Shaping a minibinder against Ribonuclease P protein component 1

The surface that this binder covers on Ribonuclease P protein component 1 runs from a helix bearing hydrophobic side chains and lysines, across a loop, to strands where nonpolar residues lie among acidic ones. The binder has 94 residues and lays its first helix along this surface, with further contacts from its second helix and the following loop. Every structure and binding effect described here is computed, not measured.

Target sequence: MITPRNIFRHELIGLSVRIARSVHRDIQGISGRVVDETRNTLRIEMDDGREITVPKGIAVFHFRTPQGELVEIDGRALVARPEERIKKKFRKP

Starting binder: HRRLREREEELERKLLETWRKKRRMIRKLRRLRRMLRAGGGMSRRRRRRIERLIQEMERASWAVHDVDLDDIDALDRAIRMLENIIREYDRLMQ

Computed backbone of the complex, before any changes:
Amino acid sequence: MITPRNIFRHELIGLSVRIARSVHRDIQGISGRVVDETRNTLRIEMDDGREITVPKGIAVFHFRTPQGELVEIDGRALVARPEERIKKKFRKP
Amino acid sequence: HRRLREREEELERKLLETWRKKRRMIRKLRRLRRMLRAGGGMSRRRRRRIERLIQEMERASWAVHDVDLDDIDALDRAIRMLENIIREYDRLMQ
């Protein structure tokens, strides 16, 4: 189950997202759903159907868990594909 | 313990497969949403079929996030659910 503690290890596709802060002020407040993810970017589809691609490292994101909790994550922590992020869960010291 | 490591590797493999199938479904969901926005002479019956499939895909995406990552059987059920929905999409688009 995705939780606030493990969301950074999870794939992000399908989650509700909002750009809380960014060095590019014109994208602040944009919200929608994650429809694609690369090593360095998220692609967000807004309710009107427009899509934008946002570099992870320039923004702070708000994601909403299935339980409705709001999770704030600095996009720099999300750089890497989900396959790489999940390996930290399965490779314990 | 070797058995614990083998189980973890199987869980990771199933999880990655589940995520791969979900990404594929989400790409199809995006196409369906675009079709509804375009409108373009679509019959009322066809529009309702597309809307129902979109709702199903949205529920499935939600369900995948809710799956217990330590439960191989739950992951297998999620994979089957995603495959079935993708087949429904394929039939709708024929």

Each round mutates the best design so far, called the reference, and only a variant that improves on it is carried forward. Mutations always refer to the binder.

Round 1 makes L11->V in the first helix, where the leucine rests against target F90. Predicted binding comes out level with the reference. Valine only grazes F90, which suggests that close packing from this position is not essential. L11 stays.

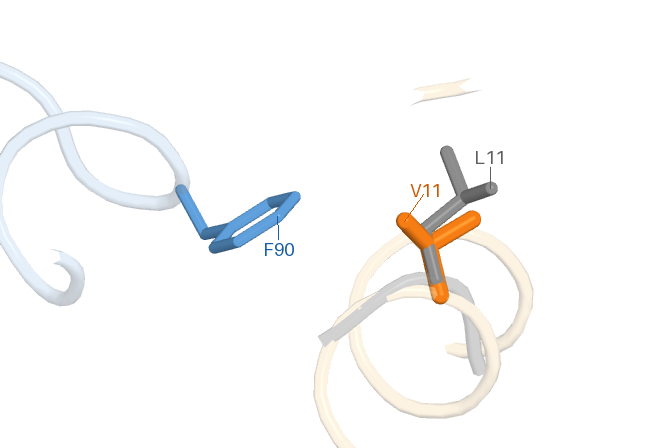
L11->V beside target F90, with the old side chain in gray, the new one in orange and target residues in blue. Throughout, dashed lines are the polar contacts of just the one model drawn; some don't hold up in repeat predictions, and the text doesn't count them.

Round 2 tries H65->G in the second helix. The histidine lies against target I2, G14, L15 and P66, and its backbone hydrogen-bonds to that of I2. Modelled binding holds steady. Glycine gives up the packing but retains the backbone bond, which may be enough in this setting. H65 stays.

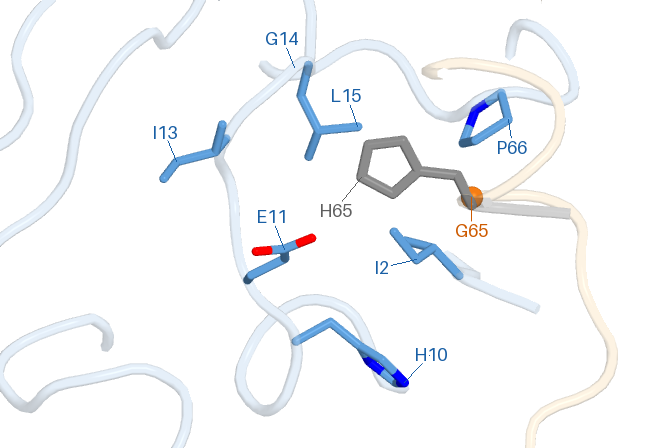
H65->G with target I2, G14, L15 and P66.

Round 3 makes W19->R in the first helix, replacing a ring that touches target H10, E11, P82 and I86. The variant's expected affinity is lower than the reference's. It cannot be placed reliably on the target, so lost aromatic packing is only a plausible explanation. The mutation is dropped.

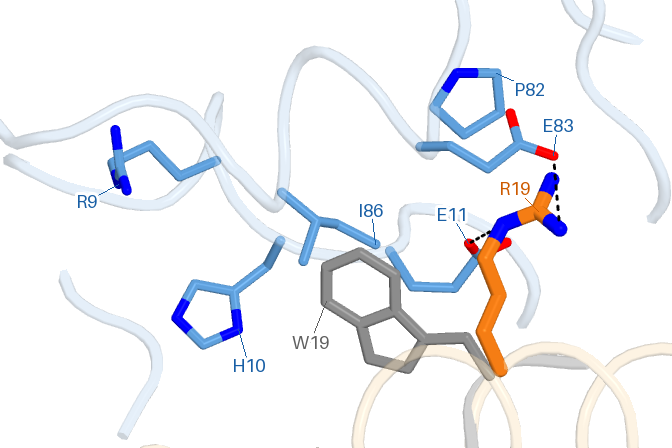
W19->R with target H10, E11, P82 and I86.

Round 4 tests D68->F, at a binder loop residue that just brushes target M1. The computed result is parity with the reference. Phenylalanine settles against M1, but contact with the tip of the target chain appears to add little, and D68 remains.

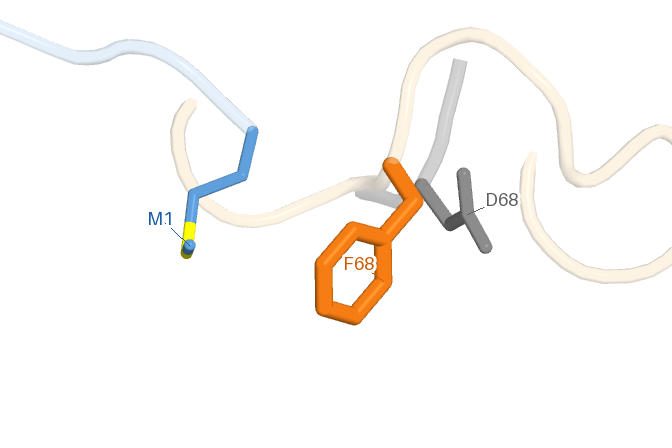
D68->F beside target M1.

Round 5 makes R30->V in the first helix. The arginine touches target V35 and forms a salt bridge with target E51, while sitting near the like charge of target R43. Predicted binding improves greatly. Valine packs against target V35 and E45, binder R34 takes over the bridge to E51, and binder R37 reaches target D48, although binder E8 leaves target F90 and binder R23 loses its bridge to target E11. The likely benefit is less charge repulsion, together with a compact nonpolar fit. This variant becomes the reference.

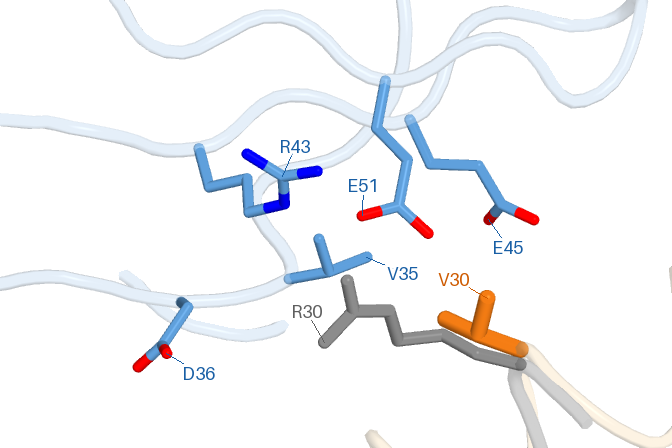
R30->V with target V35, R43, E45 and E51.

Round 6 tries D66->A in the second helix, where the aspartate hydrogen-bonds to target Q67. Computed affinity is higher. Alanine makes only glancing contact with target M1, so the contacts do not explain the gain, though its preference for helices may help. A66 is carried forward.

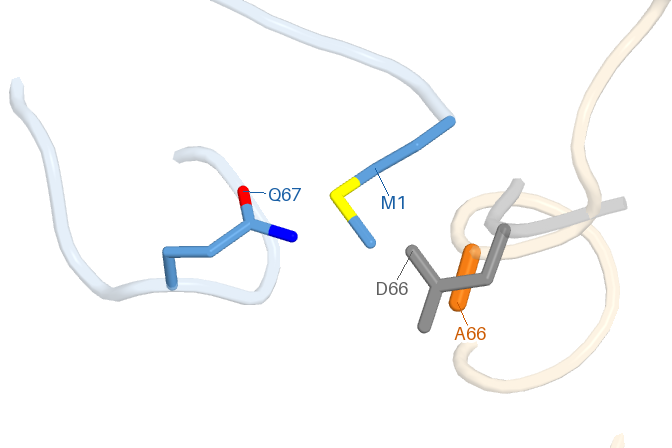
D66->A with target M1 and Q67.

Round 7 makes E12->L in the first helix, where the glutamate lies along target K87. The prediction is a gain in binding over the reference. Leucine touches the same residue, and may be a better match for the hydrocarbon stem of that lysine. L12 joins the reference.

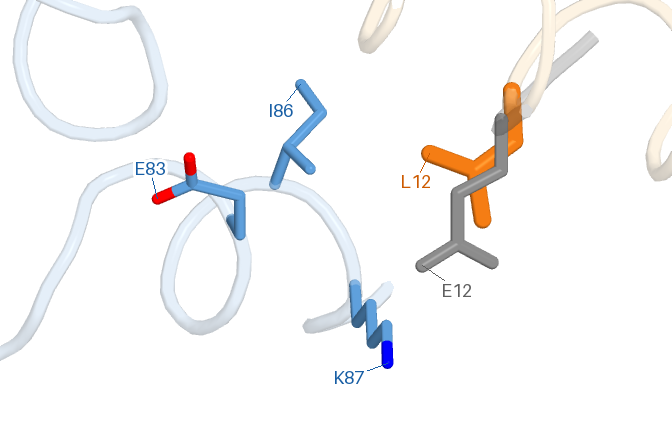
E12->L with target E83, I86 and K87.

Round 8 applies W19->R to the updated reference, whose tryptophan still touches target H10, E11, P82 and I86. Modelled binding deteriorates. Arginine keeps contact with P82, forms a salt bridge with E11 and hydrogen-bonds to the backbone of target E37, but leaves H10 and I86. New bridges appear elsewhere, yet binder K22 and R23 lose theirs to E11, suggesting that neighboring positive charges compete for the same acid. The reference is unchanged.

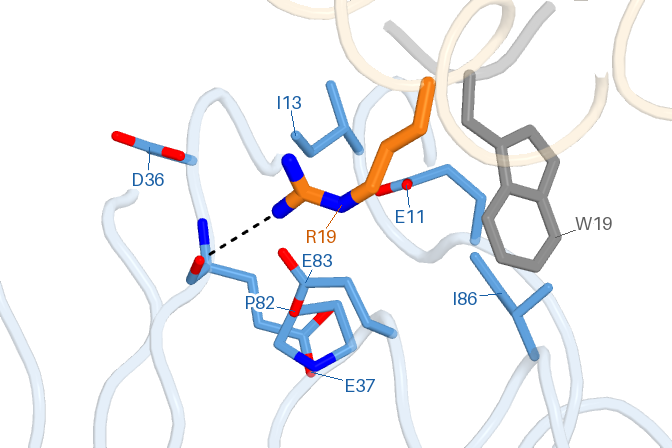
W19->R with target E11, E37, P82 and I86.

Round 9 combines L12->Y/R33->W/A66->Y. Binder L12 touches target K87, binder R33 pairs with target E45 near the target's own R33, and binder A66 skims target M1 and P66. Expected affinity is far lower. Yet each ring finds partners on the target: Y12 meets I86, K87 and F90, W33 meets R33 and E45, and Y66 meets M1, P66 and Q67. Added bulk or the lost salt bridge could be responsible, but no mutation can be singled out. All are dropped.

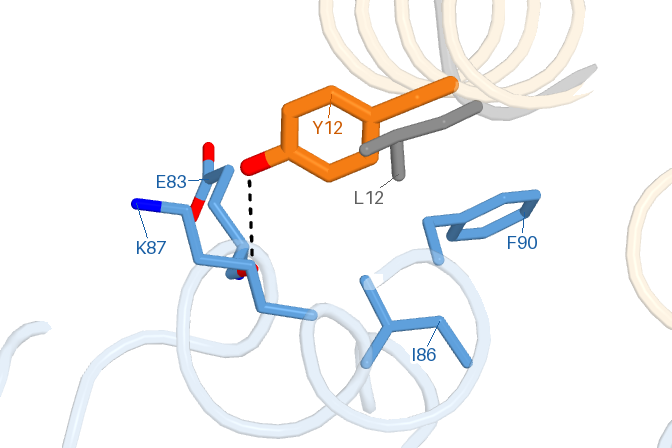
L12->Y with target E83, I86, K87 and F90.

Round 10 tests K22->L in the first helix. The lysine forms a salt bridge with target E11 and a hydrogen bond to the backbone of target I13. Predicted binding is on a par with the reference. Leucine hardly reaches either residue, but new packing by binder R23, I26 and A66 may compensate. The mutation is not adopted here.

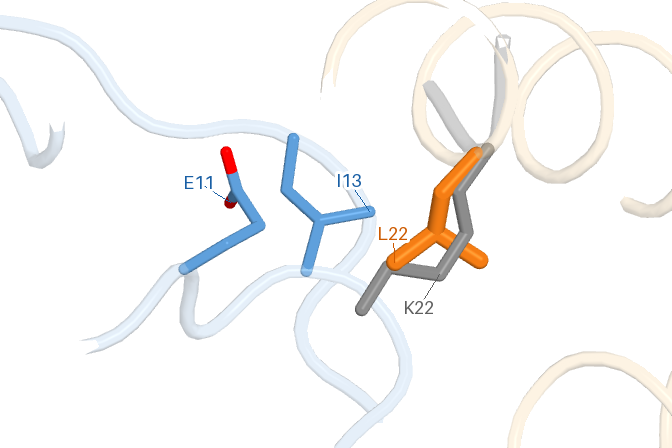
K22->L with target E11 and I13.

Round 11 makes E83->D in the binder's third helix, at a position without lasting target contact. Computed binding is unchanged. Aspartate keeps the charge and likewise stays clear of the target, which probably explains the result. The glutamate is retained.

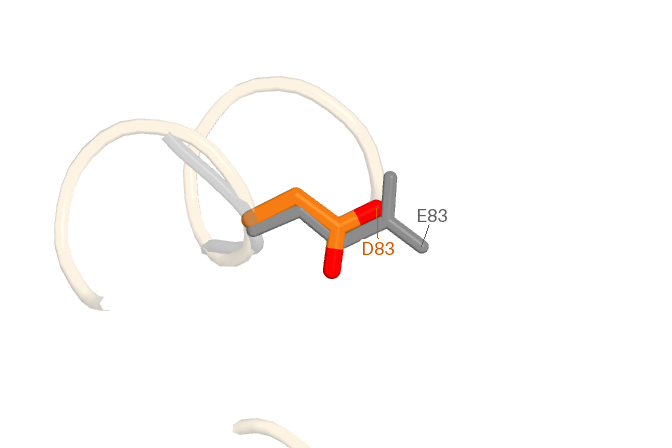
E83->D on the binder, with no target residue near enough to draw.

Round 12 combines W19->R/K22->L/L69->T. Beforehand, W19 sits against target H10, E11, P82 and I86, K22 engages target E11 and I13, and L69 in the binder's loop touches target H10. The variant's predicted affinity is higher. R19 bridges to E11 and touches P82, L22 rests on I13, and T69 hydrogen-bonds to target K89. Binder L15 gains target K89 and F90, binder R23 trades its bridges to target E11 and E83 for one to D36, and binder H65 loses its backbone bond to target I2.

Neither W19->R nor K22->L helps alone, so context matters. Removing the lysine may leave E11 free for the arginine, but L69->T is not tested separately and its share is unknown. The whole set enters the reference.

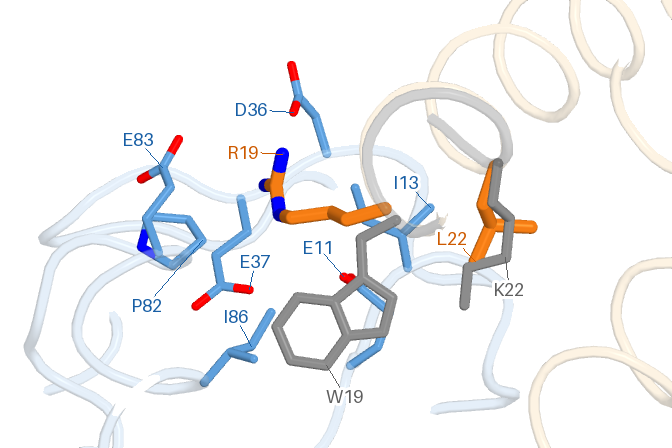
W19->R/K22->L with target E11, I13, D36 and P82.

Round 13 tries H65->M. The histidine now hydrogen-bonds to target H10 and the backbone of target I13, and lies against target E11, L15 and P66. The result is a large loss in modelled binding. Methionine touches target G14 and L15 but does not replace those hydrogen bonds. Since glycine is tolerated in round 2, the histidine side chain may have become important only as its contacts rearranged. H65 is kept.

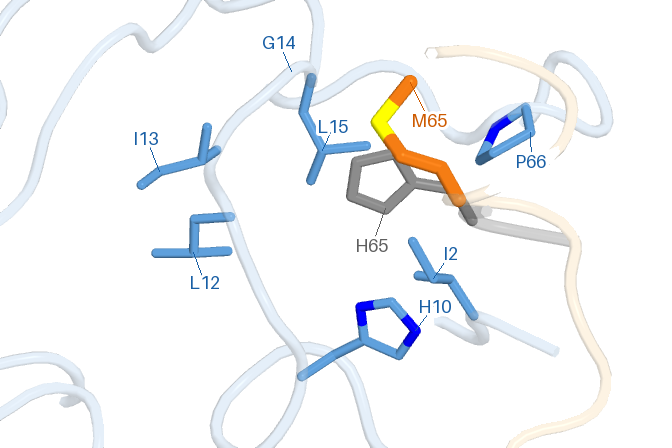
H65->M with target H10, I13, G14, L15 and P66.

Round 14 makes R33->H in the first helix, where the arginine bridges to target E45 close to target R33. Predicted binding holds steady. Histidine touches E45 and hydrogen-bonds to it, apparently a fair exchange for a salt bridge that comes with nearby repulsion. The arginine stays.

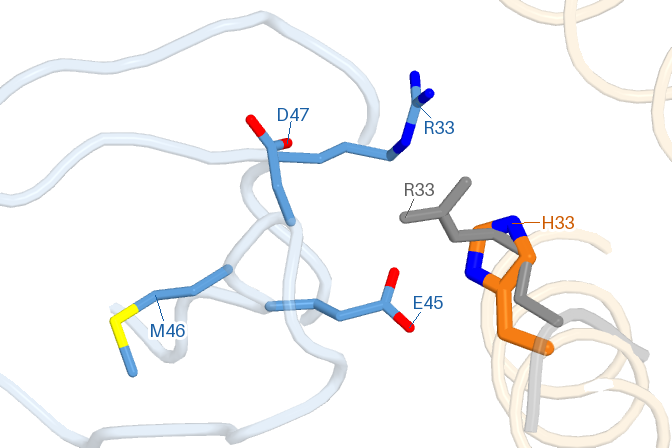
Binder R33->H with target R33, E45, M46 and D47.

Round 15 tests R19->D, replacing the arginine that pairs with target E11 and touches target P82. Computed affinity is much lower, and no dependable bound arrangement emerges. A short acidic side chain would probably both lose the salt bridge and repel E11. R19 stays.

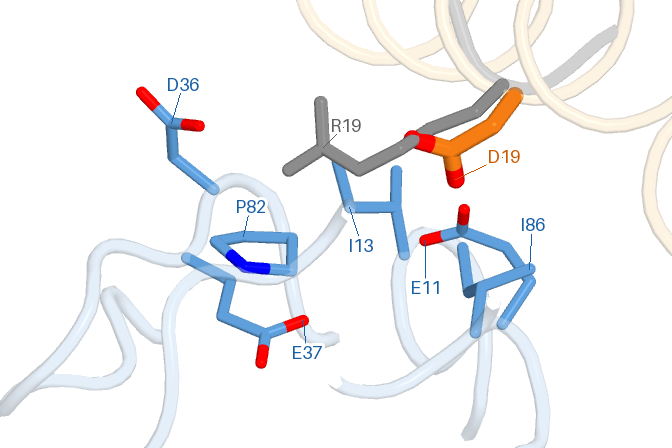
R19->D, with the variant laid onto the reference's pose, near target E11, E37 and P82.

Round 16 makes R33->Y, again at the binder arginine that pairs with target E45. The prediction is a large loss of binding relative to the reference. Tyrosine finds no stable partner and the binder shifts, so that its L11, L12 and L15 come away from target F90, K87 and I86. Because histidine is tolerated, the likely problem is a larger ring that fails to engage E45. The mutation is discarded.

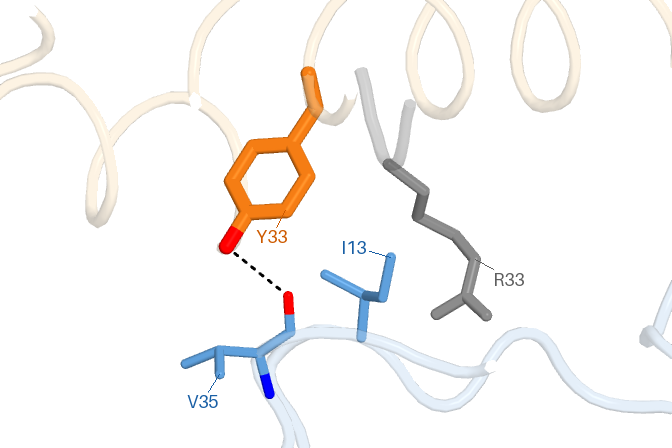
R33->Y, with the old binder laid onto the new pose, near target I13 and V35.

Round 17 tries R37->H in the first helix. The arginine lies over target D48 and G49 and hydrogen-bonds to the D48 backbone. Modelled binding stays about the same. Histidine still touches D48, and binder R33 gains hydrogen bonds to the backbone of target M46 and D47, perhaps making up the difference. R37 remains.

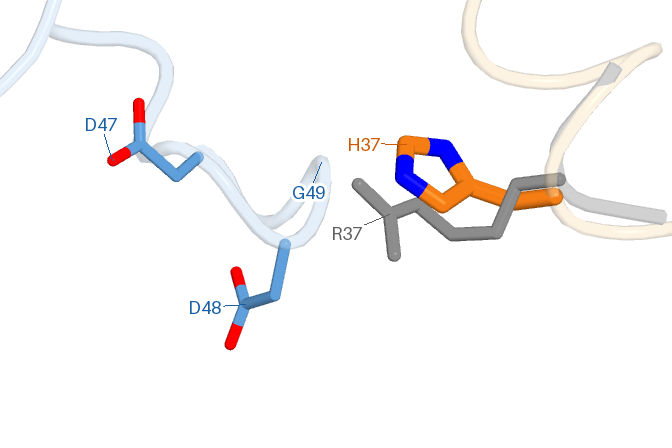
R37->H with target D47, D48 and G49.

Round 18 combines L22->F/E58->K/H65->F. L22 rests on target I13, E58 in the second helix bridges to target R33, and H65 hydrogen-bonds to target H10 and I13. Expected affinity is far lower, and the variant has no trustworthy placement. Charge reversal beside target R33, lost histidine bonds and crowding at binder position 22 are all possible causes that cannot be separated. None of the mutations is kept.

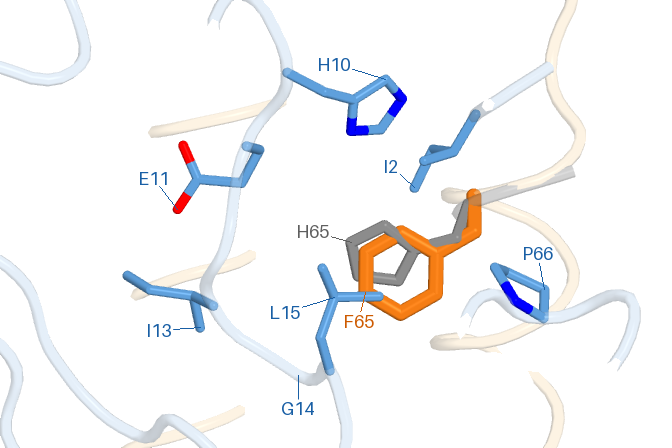
H65->F with target H10, E11, I13, L15 and P66.

Round 19 makes R19->V, at the arginine contacting target E11 and P82. The outcome is a large predicted loss of binding. Valine touches target E11 and I86 but cannot form a salt bridge. Binder R23 switches from target D36 to E11, while binder L22 leaves target I13 and binder L15 leaves target K89. This suggests that R19 also helps hold its neighbors in place, and it is retained.

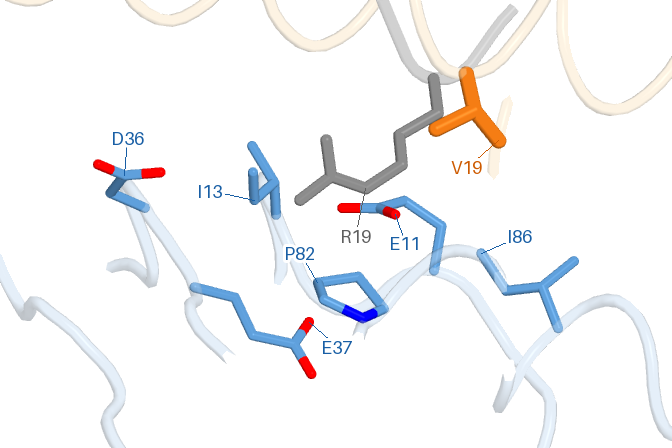
R19->V with target E11, I13, D36 and I86.

The best design is the reference established in round 12. It carries E12->L/W19->R/K22->L/R30->V/D66->A/L69->T and is predicted to bind far better than the starting binder.

Final binder: HRRLREREEELLRKLLETRRKLRRMIRKLVRLRRMLRAGGGMSRRRRRRIERLIQEMERASWAVHAVDTDDIDALDRAIRMLENIIREYDRLMQ

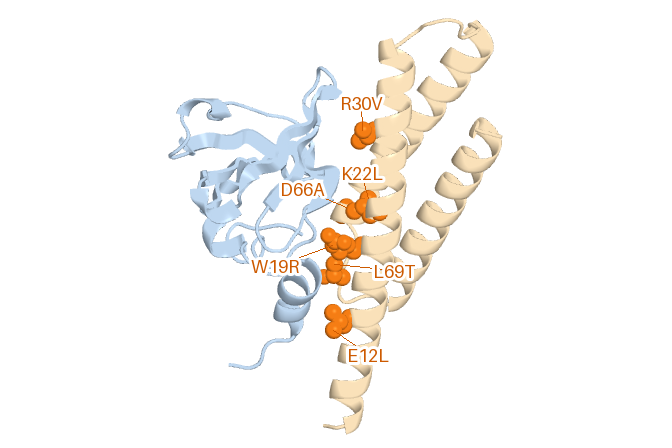
The whole final complex, with the target in pale blue, the binder in pale orange and side chains that differ from the start as orange spheres.

The predictions favor a first helix that meets this target with aliphatic side chains. Binder L12 and L15 cover the target helix around I86, K87 and F90, while binder L22, I26 and V30 follow target I13, G14 and V35. A small nonpolar residue suits position 30 much better than an arginine near target R43. In the second helix, alanine is preferred to aspartate at position 66.

Around this packing, the predictions favor well-placed polar partners. Binder position 19 works as tryptophan, or better as an arginine facing target E11 when L22 and T69 accompany it. Binder position 33 takes arginine or histidine to engage target E45, and in the final arrangement position 65 wants histidine for target H10 and the I13 backbone. Binder R23, R34, E58 and D70 add salt bridges to target D36, E51, R33 and K89, respectively. The changes to avoid in this design are aspartate or valine at 19, tyrosine at 33, methionine at 65, and the tested combinations that introduce several aromatic rings at once.